# Reading the interface of a minibinder for a ribosome hibernation factor

The target is a ribosome hibernation-promoting factor of the HPF/YfiA family from Niastella, or possibly one domain of it: MKLNFKSQDVKIDLSLEGMLRKKVTRLEKVFDRIAGLDVFLKKIDTSRKEKYEMEGRVFIPNTSFFCREKGDSVEDAINNVIENLTRQLRWKKEERVEIW

The starting design is an 82-residue minibinder: GLISEEEFERVAAEAEAAVAAGEGISYLYQTPIYRKYVRLLRERGIELDPETQRLEYRLVRLFKRDPRRGLREFRKLIDALA

Predicted structure:
Amino acid sequence: MKLNFKSQDVKIDLSLEGMLRKKVTRLEKVFDRIAGLDVFLKKIDTSRKEKYEMEGRVFIPNTSFFCREKGDSVEDAINNVIENLTRQLRWKKEERVEIW
Amino acid sequence: GLISEEEFERVAAEAEAAVAAGEGISYLYQTPIYRKYVRLLRERGIELDPETQRLEYRLVRLFKRDPRRGLREFRKLIDALA
Repeated sequence: MKLNFKSQDVKIDLSLEGMLRKKVTRLEKVFDRIAGLDVFLKKIDTSRKEKYEMEGRVFIPNTSFFCREKGDSVEDAINNVIENLTRQLRWKKEERVEIW
Repeated sequence: GLISEEEFERVAAEAEAAVAAGEGISYLYQTPIYRKYVRLLRERGIELDPETQRLEYRLVRLFKRDPRRGLREFRKLIDALA
């Protein structure tokens, strides 16, 4: 599938891209017709917890699902987005398909 | 944690507007109500409870047709888990 990874105030290096691609394979295990995933990662200007925010939109045939999550680290924010999108994809997989 | 009537009404009104604007089910997953539900599952170690998962799917389907009713049922589920 196509992956578009953008950021603000966070450097995207090969290690971070590799981590994201590994976690993205979890989405593909849940739903086999994923066309793409757009993610946007930013650092929030705060000295407290939840320093990072990630938005994610997964595209499947005829629709997309969106979430926005925060995390204490970049990895936490990514995990939260992947988990949220996984729940939405699971719902879509289990939805009665009346078009059939 | 209980969800106050004031918070519920605010979230429900926002959800109705979001669904009317075409956001589908994704808005549900952003609400404080859904986030609290997920937190309760995590705190109680309910990762793959089939009964709760099946109920969740039915409530998401209800939310799609009637966001206020869906959220009310999620609030009831949260209260039962608390």

The target site has two parts. One is a stretch of strand, F65 to E69, with R57 nearby. The other is a helical face carrying E83, N84, R87, Q88, R90, W91, E94 and E95, followed by E98 in a loop. The binder's helices 2 and 3 reach both parts, while its helix 4 lies against the region around target W91.

All structures and outcomes here come from computational prediction, and none has been tested in the laboratory. Each step makes one or more swaps in the template, meaning the best design so far, and is judged against it.

## 1. Q30A

Binder Q30, in helix 2, hydrogen-bonds to the backbone of target F66 and R68 and rests against C67. Replacing it with alanine is predicted to be damaging.

The variant has no reliable placement on the target. A methyl group cannot form hydrogen bonds, so the binder probably loses an anchor on the strand. The starting design remains the template.

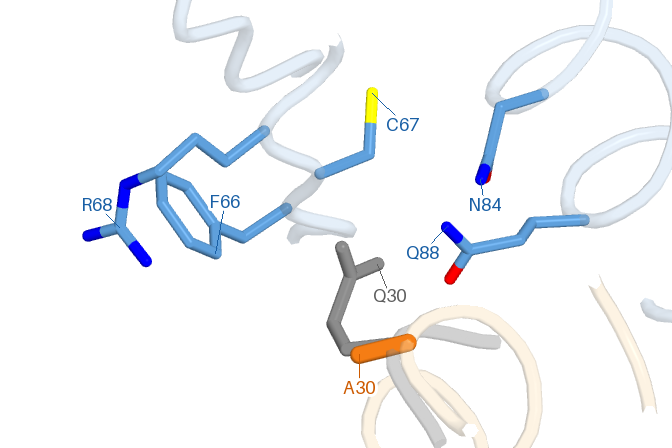
Q30A near target F66, C67 and R68, with the old side chain in gray, the new one in orange and target residues in blue. In every panel, a dashed line is a polar contact in that particular model; the text follows the consensus of the predictions, so the two can differ.

## 2. R39E

Binder R39 sits in helix 3 and makes no consistent contact with the target. The charge reversal outperforms the template in silico and is carried forward.

E39 does not engage the target either, but contacts shift elsewhere. Binder E23 gains a salt bridge to target R57, while binder E56 loses its bridge to target R87. Binder R42 and E47 come near like charges, target R87 and E83 respectively. Any benefit seems indirect, perhaps from easing repulsion among helix 3's many basic residues.

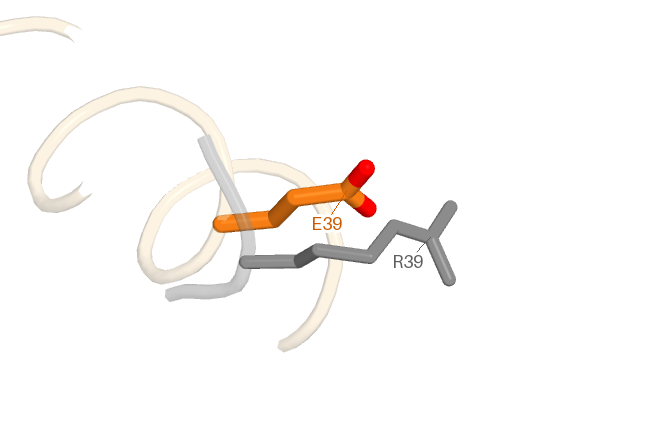
R39E, with no target residue close enough to be drawn.

## 3. R35Q

Binder R35, in helix 3, hydrogen-bonds to the backbone of target R68 and forms a salt bridge with E69. Glutamine here is strongly disfavored by the calculation.

No dependable complex emerges. Glutamine can still donate hydrogen bonds, but it is shorter and uncharged, which suggests that this position needs arginine's reach, its charge or both. R35 stays.

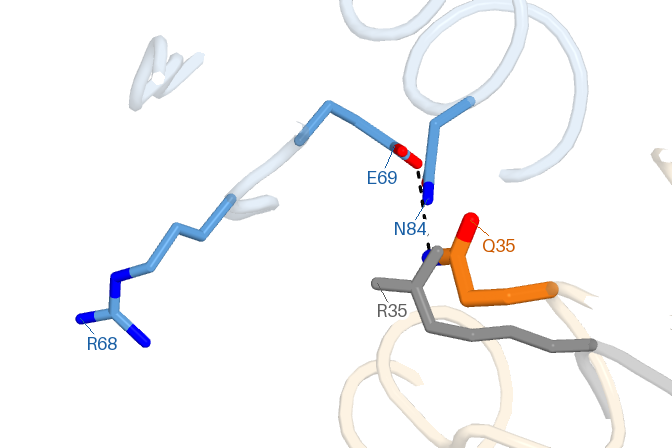
R35Q beside target R68, E69 and N84.

## 4. R42I

Further along helix 3, binder R42 pairs with target E83 while lying near the like charge of R87. With isoleucine in its place, the design is expected to be a much weaker binder.

The binding mode becomes uncertain. A short hydrocarbon side chain removes the possible repulsion but also the salt bridge, and the bridge apparently matters more. The swap is dropped.

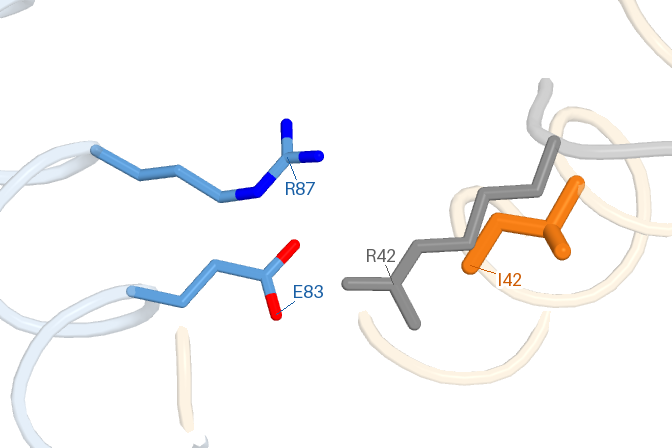
R42I near target E83 and R87, with the variant laid onto the earlier design's pose.

## 5. E23I/Y57L

Binder E23, in helix 2, forms a salt bridge with target R57. Binder Y57, in helix 4, lies across target R90, W91 and E94. The double swap underperforms badly in silico and is discarded.

I23 has no lasting contact, and L57 keeps W91 and E94 but misses R90. Binder I25 and S26 also let go of target F65 and F66. New contacts from binder L48 and E56 to target R87, and from binder R61 to the target E94 backbone, evidently do not compensate. Either the missing charge or the missing ring could be responsible.

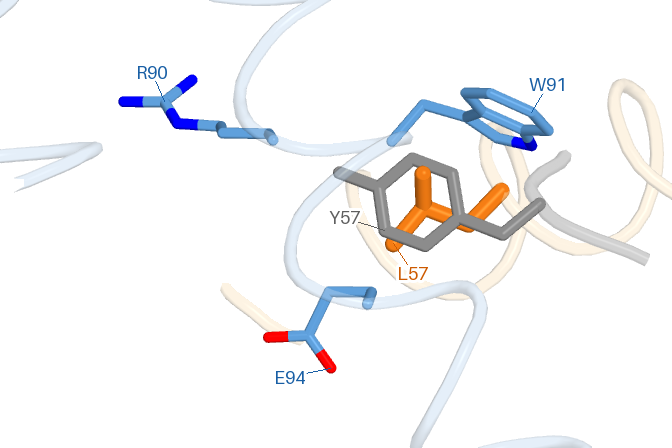
Y57L against target R90, W91 and E94.

## 6. Y57E/R61K

Both swaps fall in helix 4, where binder Y57 covers target R90, W91 and E94, and binder R61 only grazes target W91 and E98. The pair is predicted to be severely damaging.

The calculation cannot settle on a docked arrangement. Glutamate plausibly suits this spot poorly, since it replaces an aromatic surface with a negative charge near target E94, but R61K may contribute too. Neither swap is kept.

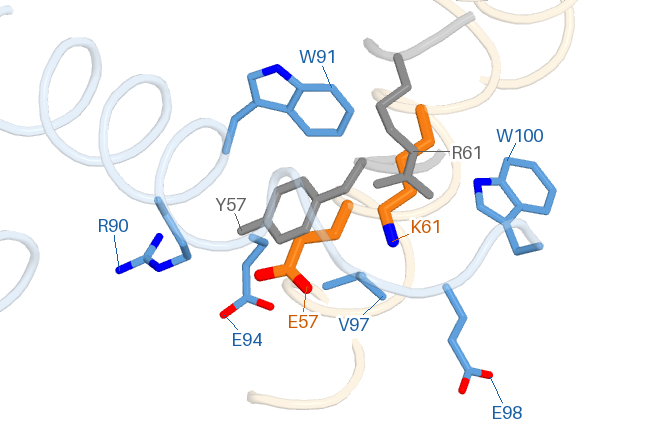
Y57E/R61K near target R90, W91, E94 and E98.

## 7. S26W/Y29Q

In helix 2, binder S26 touches target F66 and hydrogen-bonds to its backbone and to Q88. Binder Y29 leans on target R87 and Q88, with a backbone hydrogen bond to N84. The variant is inferior by the score, so the template stands.

W26 still touches F66 but loses serine's hydrogen bonds, and Q29 bonds to N84 without tyrosine's packing. The binder shifts, bringing its Y34 onto target W91 and its R42 to target E69 and N80, while its E23, I25 and Q30 lose contacts with the strands. Tryptophan's bulk may force the move, though the two swaps cannot be separated.

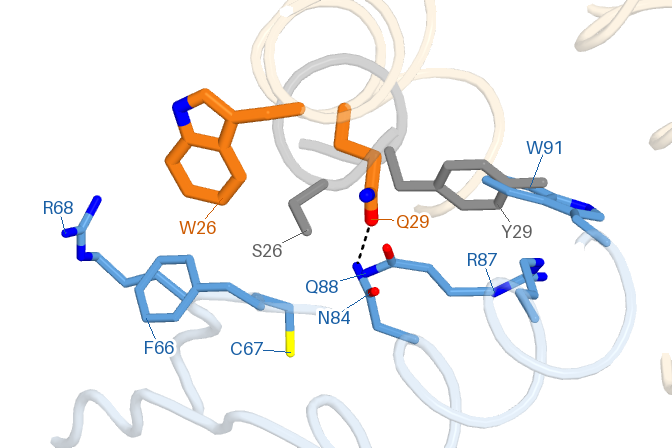
S26W/Y29Q among target F66, N84, R87 and Q88.

## 8. E47A

Binder E47, in the loop after helix 3, lies against target R87 and forms a salt bridge with it, but is also close to the negative E83. Alanine is disfavored by the calculation.

A47 makes no persistent contact. As with binder R42, the attraction seems to be worth more than the nearby like charge costs, and E47 is retained.

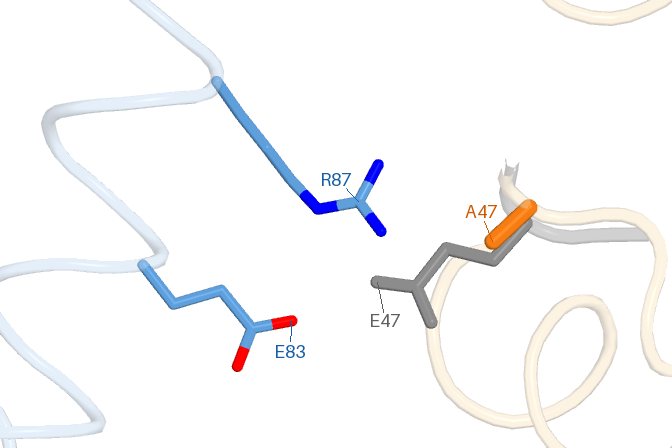
E47A near target E83 and R87.

## 9. R35F

This step returns to binder R35, with its bonds to the target R68 backbone and to E69. The phenylalanine variant is expected to be a weaker binder and is set aside.

F35 rests against E69 without either polar interaction, and binder Q30 loses its backbone hydrogen bonds to the strand. Binder V38 leaves target R87, although binder E56 regains it and binder Y29 now touches target N84. The setback is smaller than with glutamine, perhaps because the ring supplies some packing, but neither replaces arginine.

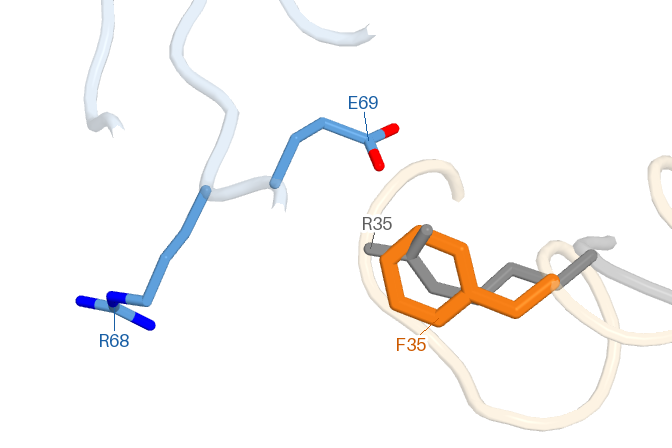
R35F beside target R68 and E69.

## 10. R54M

Binder R54 lies in helix 4 and has no regular partner on the target. Methionine here proves far inferior by the score.

The variant cannot be placed with confidence, and direct contacts do not explain why. Arginine might support the binder's fold or offer longer-range attraction to target E94 and E98. R54 remains in the template.

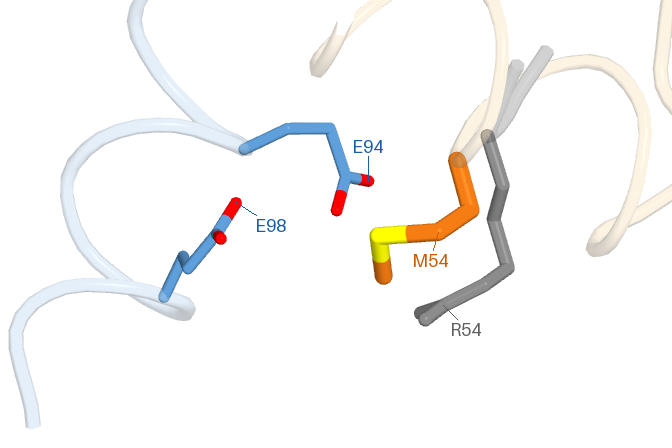
R54M with target E94 and E98.

## 11. Y29P/R42D

Binder Y29 contacts target N84, R87 and Q88, and binder R42 bridges to target E83 near R87. Together these swaps are heavily disfavored by the calculation and are not adopted.

No trustworthy complex is found. Proline tends to disrupt a helix, and aspartate would present a negative charge to E83. Since R42I alone was very costly, losing the arginine could be enough, and proline's share is unknown.

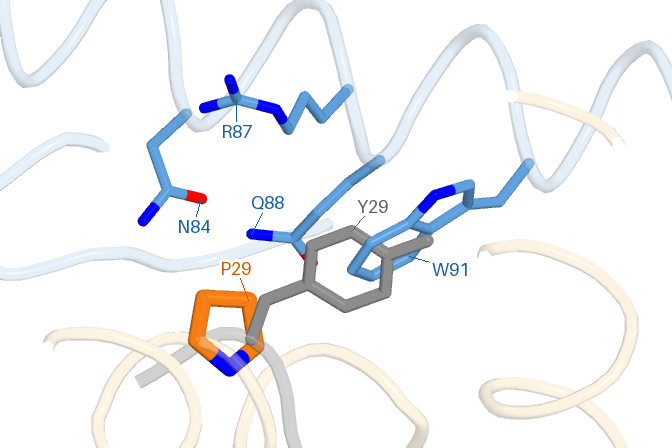
Y29P near target N84, R87, Q88 and W91.

## 12. K36A/F63Y

Neither binder K36, in helix 3, nor binder F63, in helix 4, keeps up a contact with the target. The combination is predicted to be advantageous and becomes the template, joining R39E.

Neither new residue engages the target. Binder Q30 stops packing against target F66, and binder K64 is no longer near the like charge of target K92. Reduced repulsion or alanine's preference for helices might help, but the contacts offer no clear explanation, and neither swap can claim the credit alone.

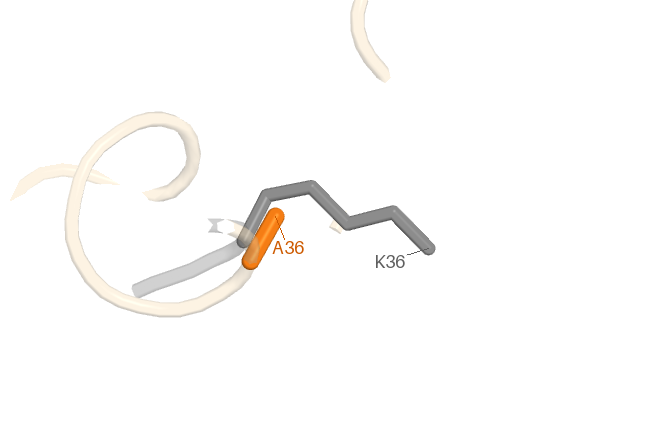
K36A, with no target residue near enough to appear.

## 13. V38R/Q53E

Binder V38, in helix 3, sits against target R87, while binder Q53, in helix 4, just brushes target R90. This variant is expected to be a far weaker binder, and the template is unchanged.

E53 remains marginal, whereas R38 presses a positive charge against R87. Binder Y34 and E47 lose their packing with that arginine, although binder E56 gains a salt bridge to it. Crowding and repulsion at position 38 are plausible causes, but Q53E is not tested separately.

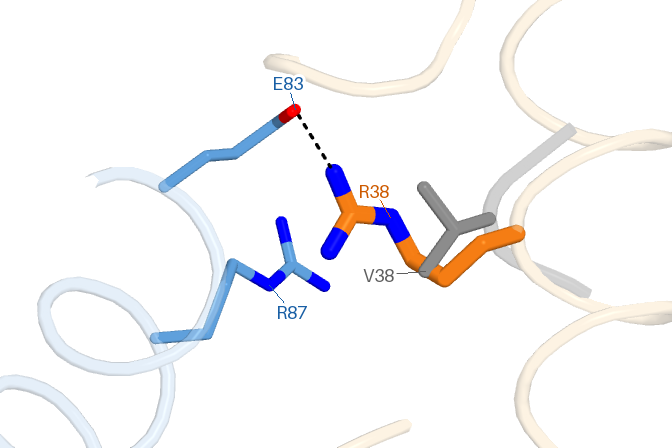
V38R beside target E83 and R87.

## 14. R44L

Binder R44, late in helix 3, has no stable contact with the target. Leucine underperforms in silico and is not kept.

L44 does not engage the target either, so the contacts leave this result unexplained. A hydrophobic side chain may simply be a poor fit for this part of the binder.

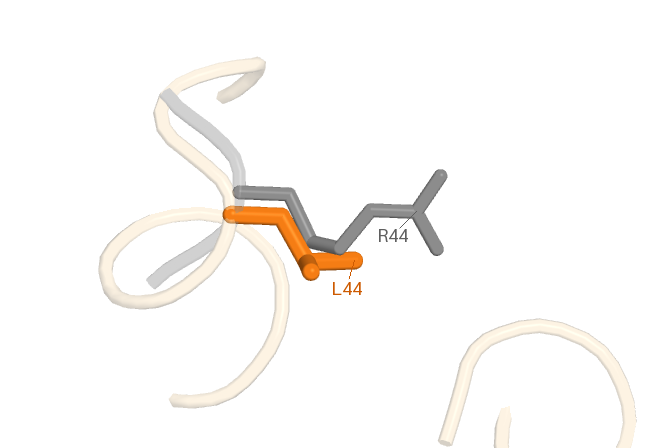
R44L, with no target residue within drawing range.

## 15. V60A

Binder V60, in helix 4, nestles against target W91. Trimming it to alanine is predicted to be highly damaging.

The binder no longer finds a well-defined position. Removing two methyl groups probably leaves a gap beside the tryptophan ring, suggesting that close hydrophobic packing matters here. Valine stays.

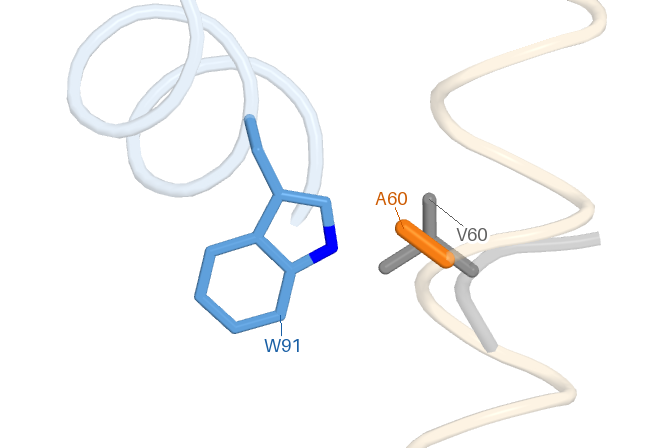
V60A against target W91.

## 16. I78A

Binder I78 belongs to helix 5 and forms no sustained contact with the target. The alanine variant is superior by the score and becomes the template.

A78 also stays clear of the target, and no contact change accounts for the gain. A subtle adjustment in how the binder's helices fit together is one possibility.

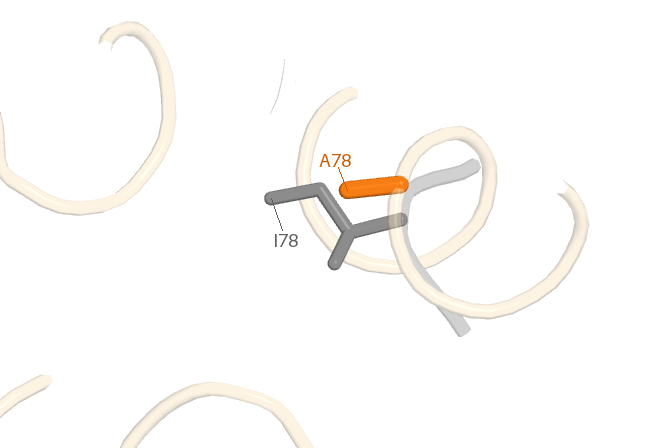
I78A, with no target residue close enough to be shown.

## 17. S26M

Binder S26 touches target F66 and hydrogen-bonds to both its backbone and Q88. Methionine is sharply disfavored by the calculation and is discarded.

The placement on the target becomes unreliable. Like tryptophan in step 7, methionine is larger and lacks the hydroxyl. This swap stands alone, so it gives firmer grounds to infer that a small hydrogen-bonding residue suits the position.

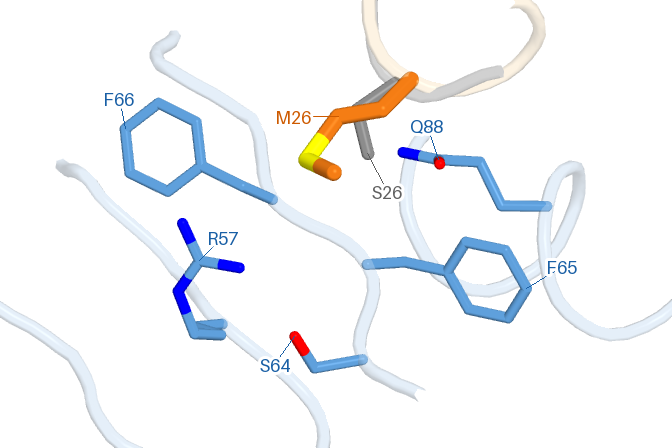
S26M near target F65, F66 and Q88.

## 18. V38Y

Binder V38 offers a compact nonpolar surface to target R87. With tyrosine there, the design is expected to be a weaker binder, so valine is retained.

Y38 touches target E83 and R87 and hydrogen-bonds to E83. Binder Y34 trades its packing against R87 for a hydrogen bond, while binder E56 and the E47 backbone gain polar contacts with it. These additions bring no net benefit. As with arginine in step 13, the larger residue may disturb the fit around R87.

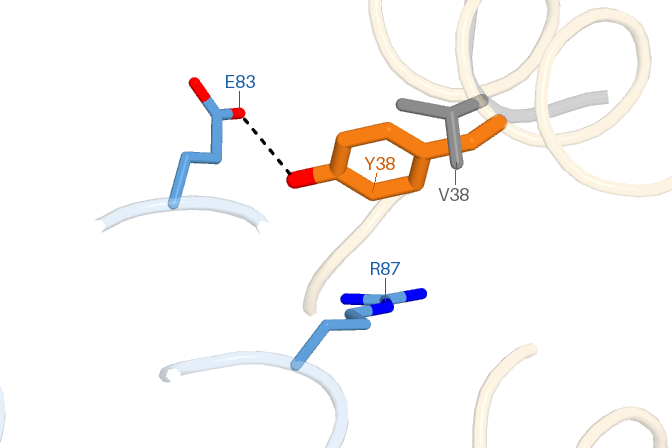
V38Y beside target E83 and R87.

## The resulting design

The best design overall is the template from step 16, which carries K36A/R39E/F63Y/I78A: GLISEEEFERVAAEAEAAVAAGEGISYLYQTPIYRAYVELLRERGIELDPETQRLEYRLVRLYKRDPRRGLREFRKLADALA

It far outperforms the starting design in silico, and its interface is predicted with confidence. None of the retained swaps makes consistent contact with the target, so their effects are presumably indirect.

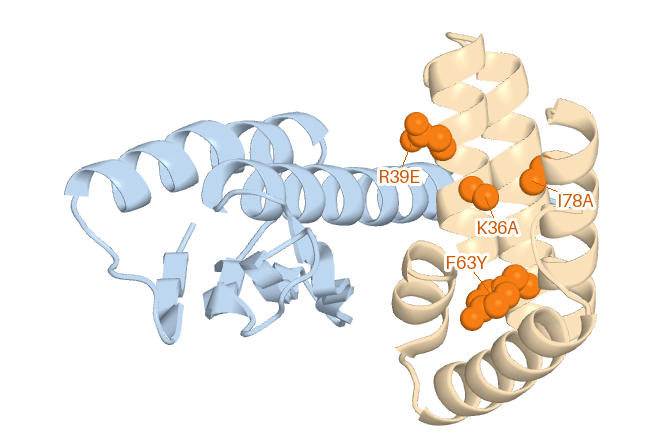
The final complex, with the target in pale blue, the binder in pale orange and side chains that differ from the start as orange spheres.

## What this target wants from a binder

Along the strand, the predictions favor polar side chains that can bond to the target backbone: a small serine at binder position 26 for F66, glutamine at 30 for F66 and R68, and arginine at 35 for R68 and the charge of E69. Binder E23 adds a salt bridge to target R57, though it is never changed alone.

Around target E83 and R87, they favor complementary charges from binder R42 and E47, with a compact valine at 38 and packing from binder Y29 and Y34. At target W91, they favor a close hydrophobic fit from binder V60. Binder I25 and Y57 also cover that ring, and binder R61 and K64 flank it while pairing with target E98 and E95. Of this W91 group, only V60 is tested by itself.

The calculations argue against enlarging binder positions 26 or 38, shrinking 30 or 60, and removing the charges at 35, 42 or 47. Positions without direct contacts are worth exploring, since every predicted gain comes from them, but they call for care: hydrophobic replacements for binder R44 and R54 are both disfavored.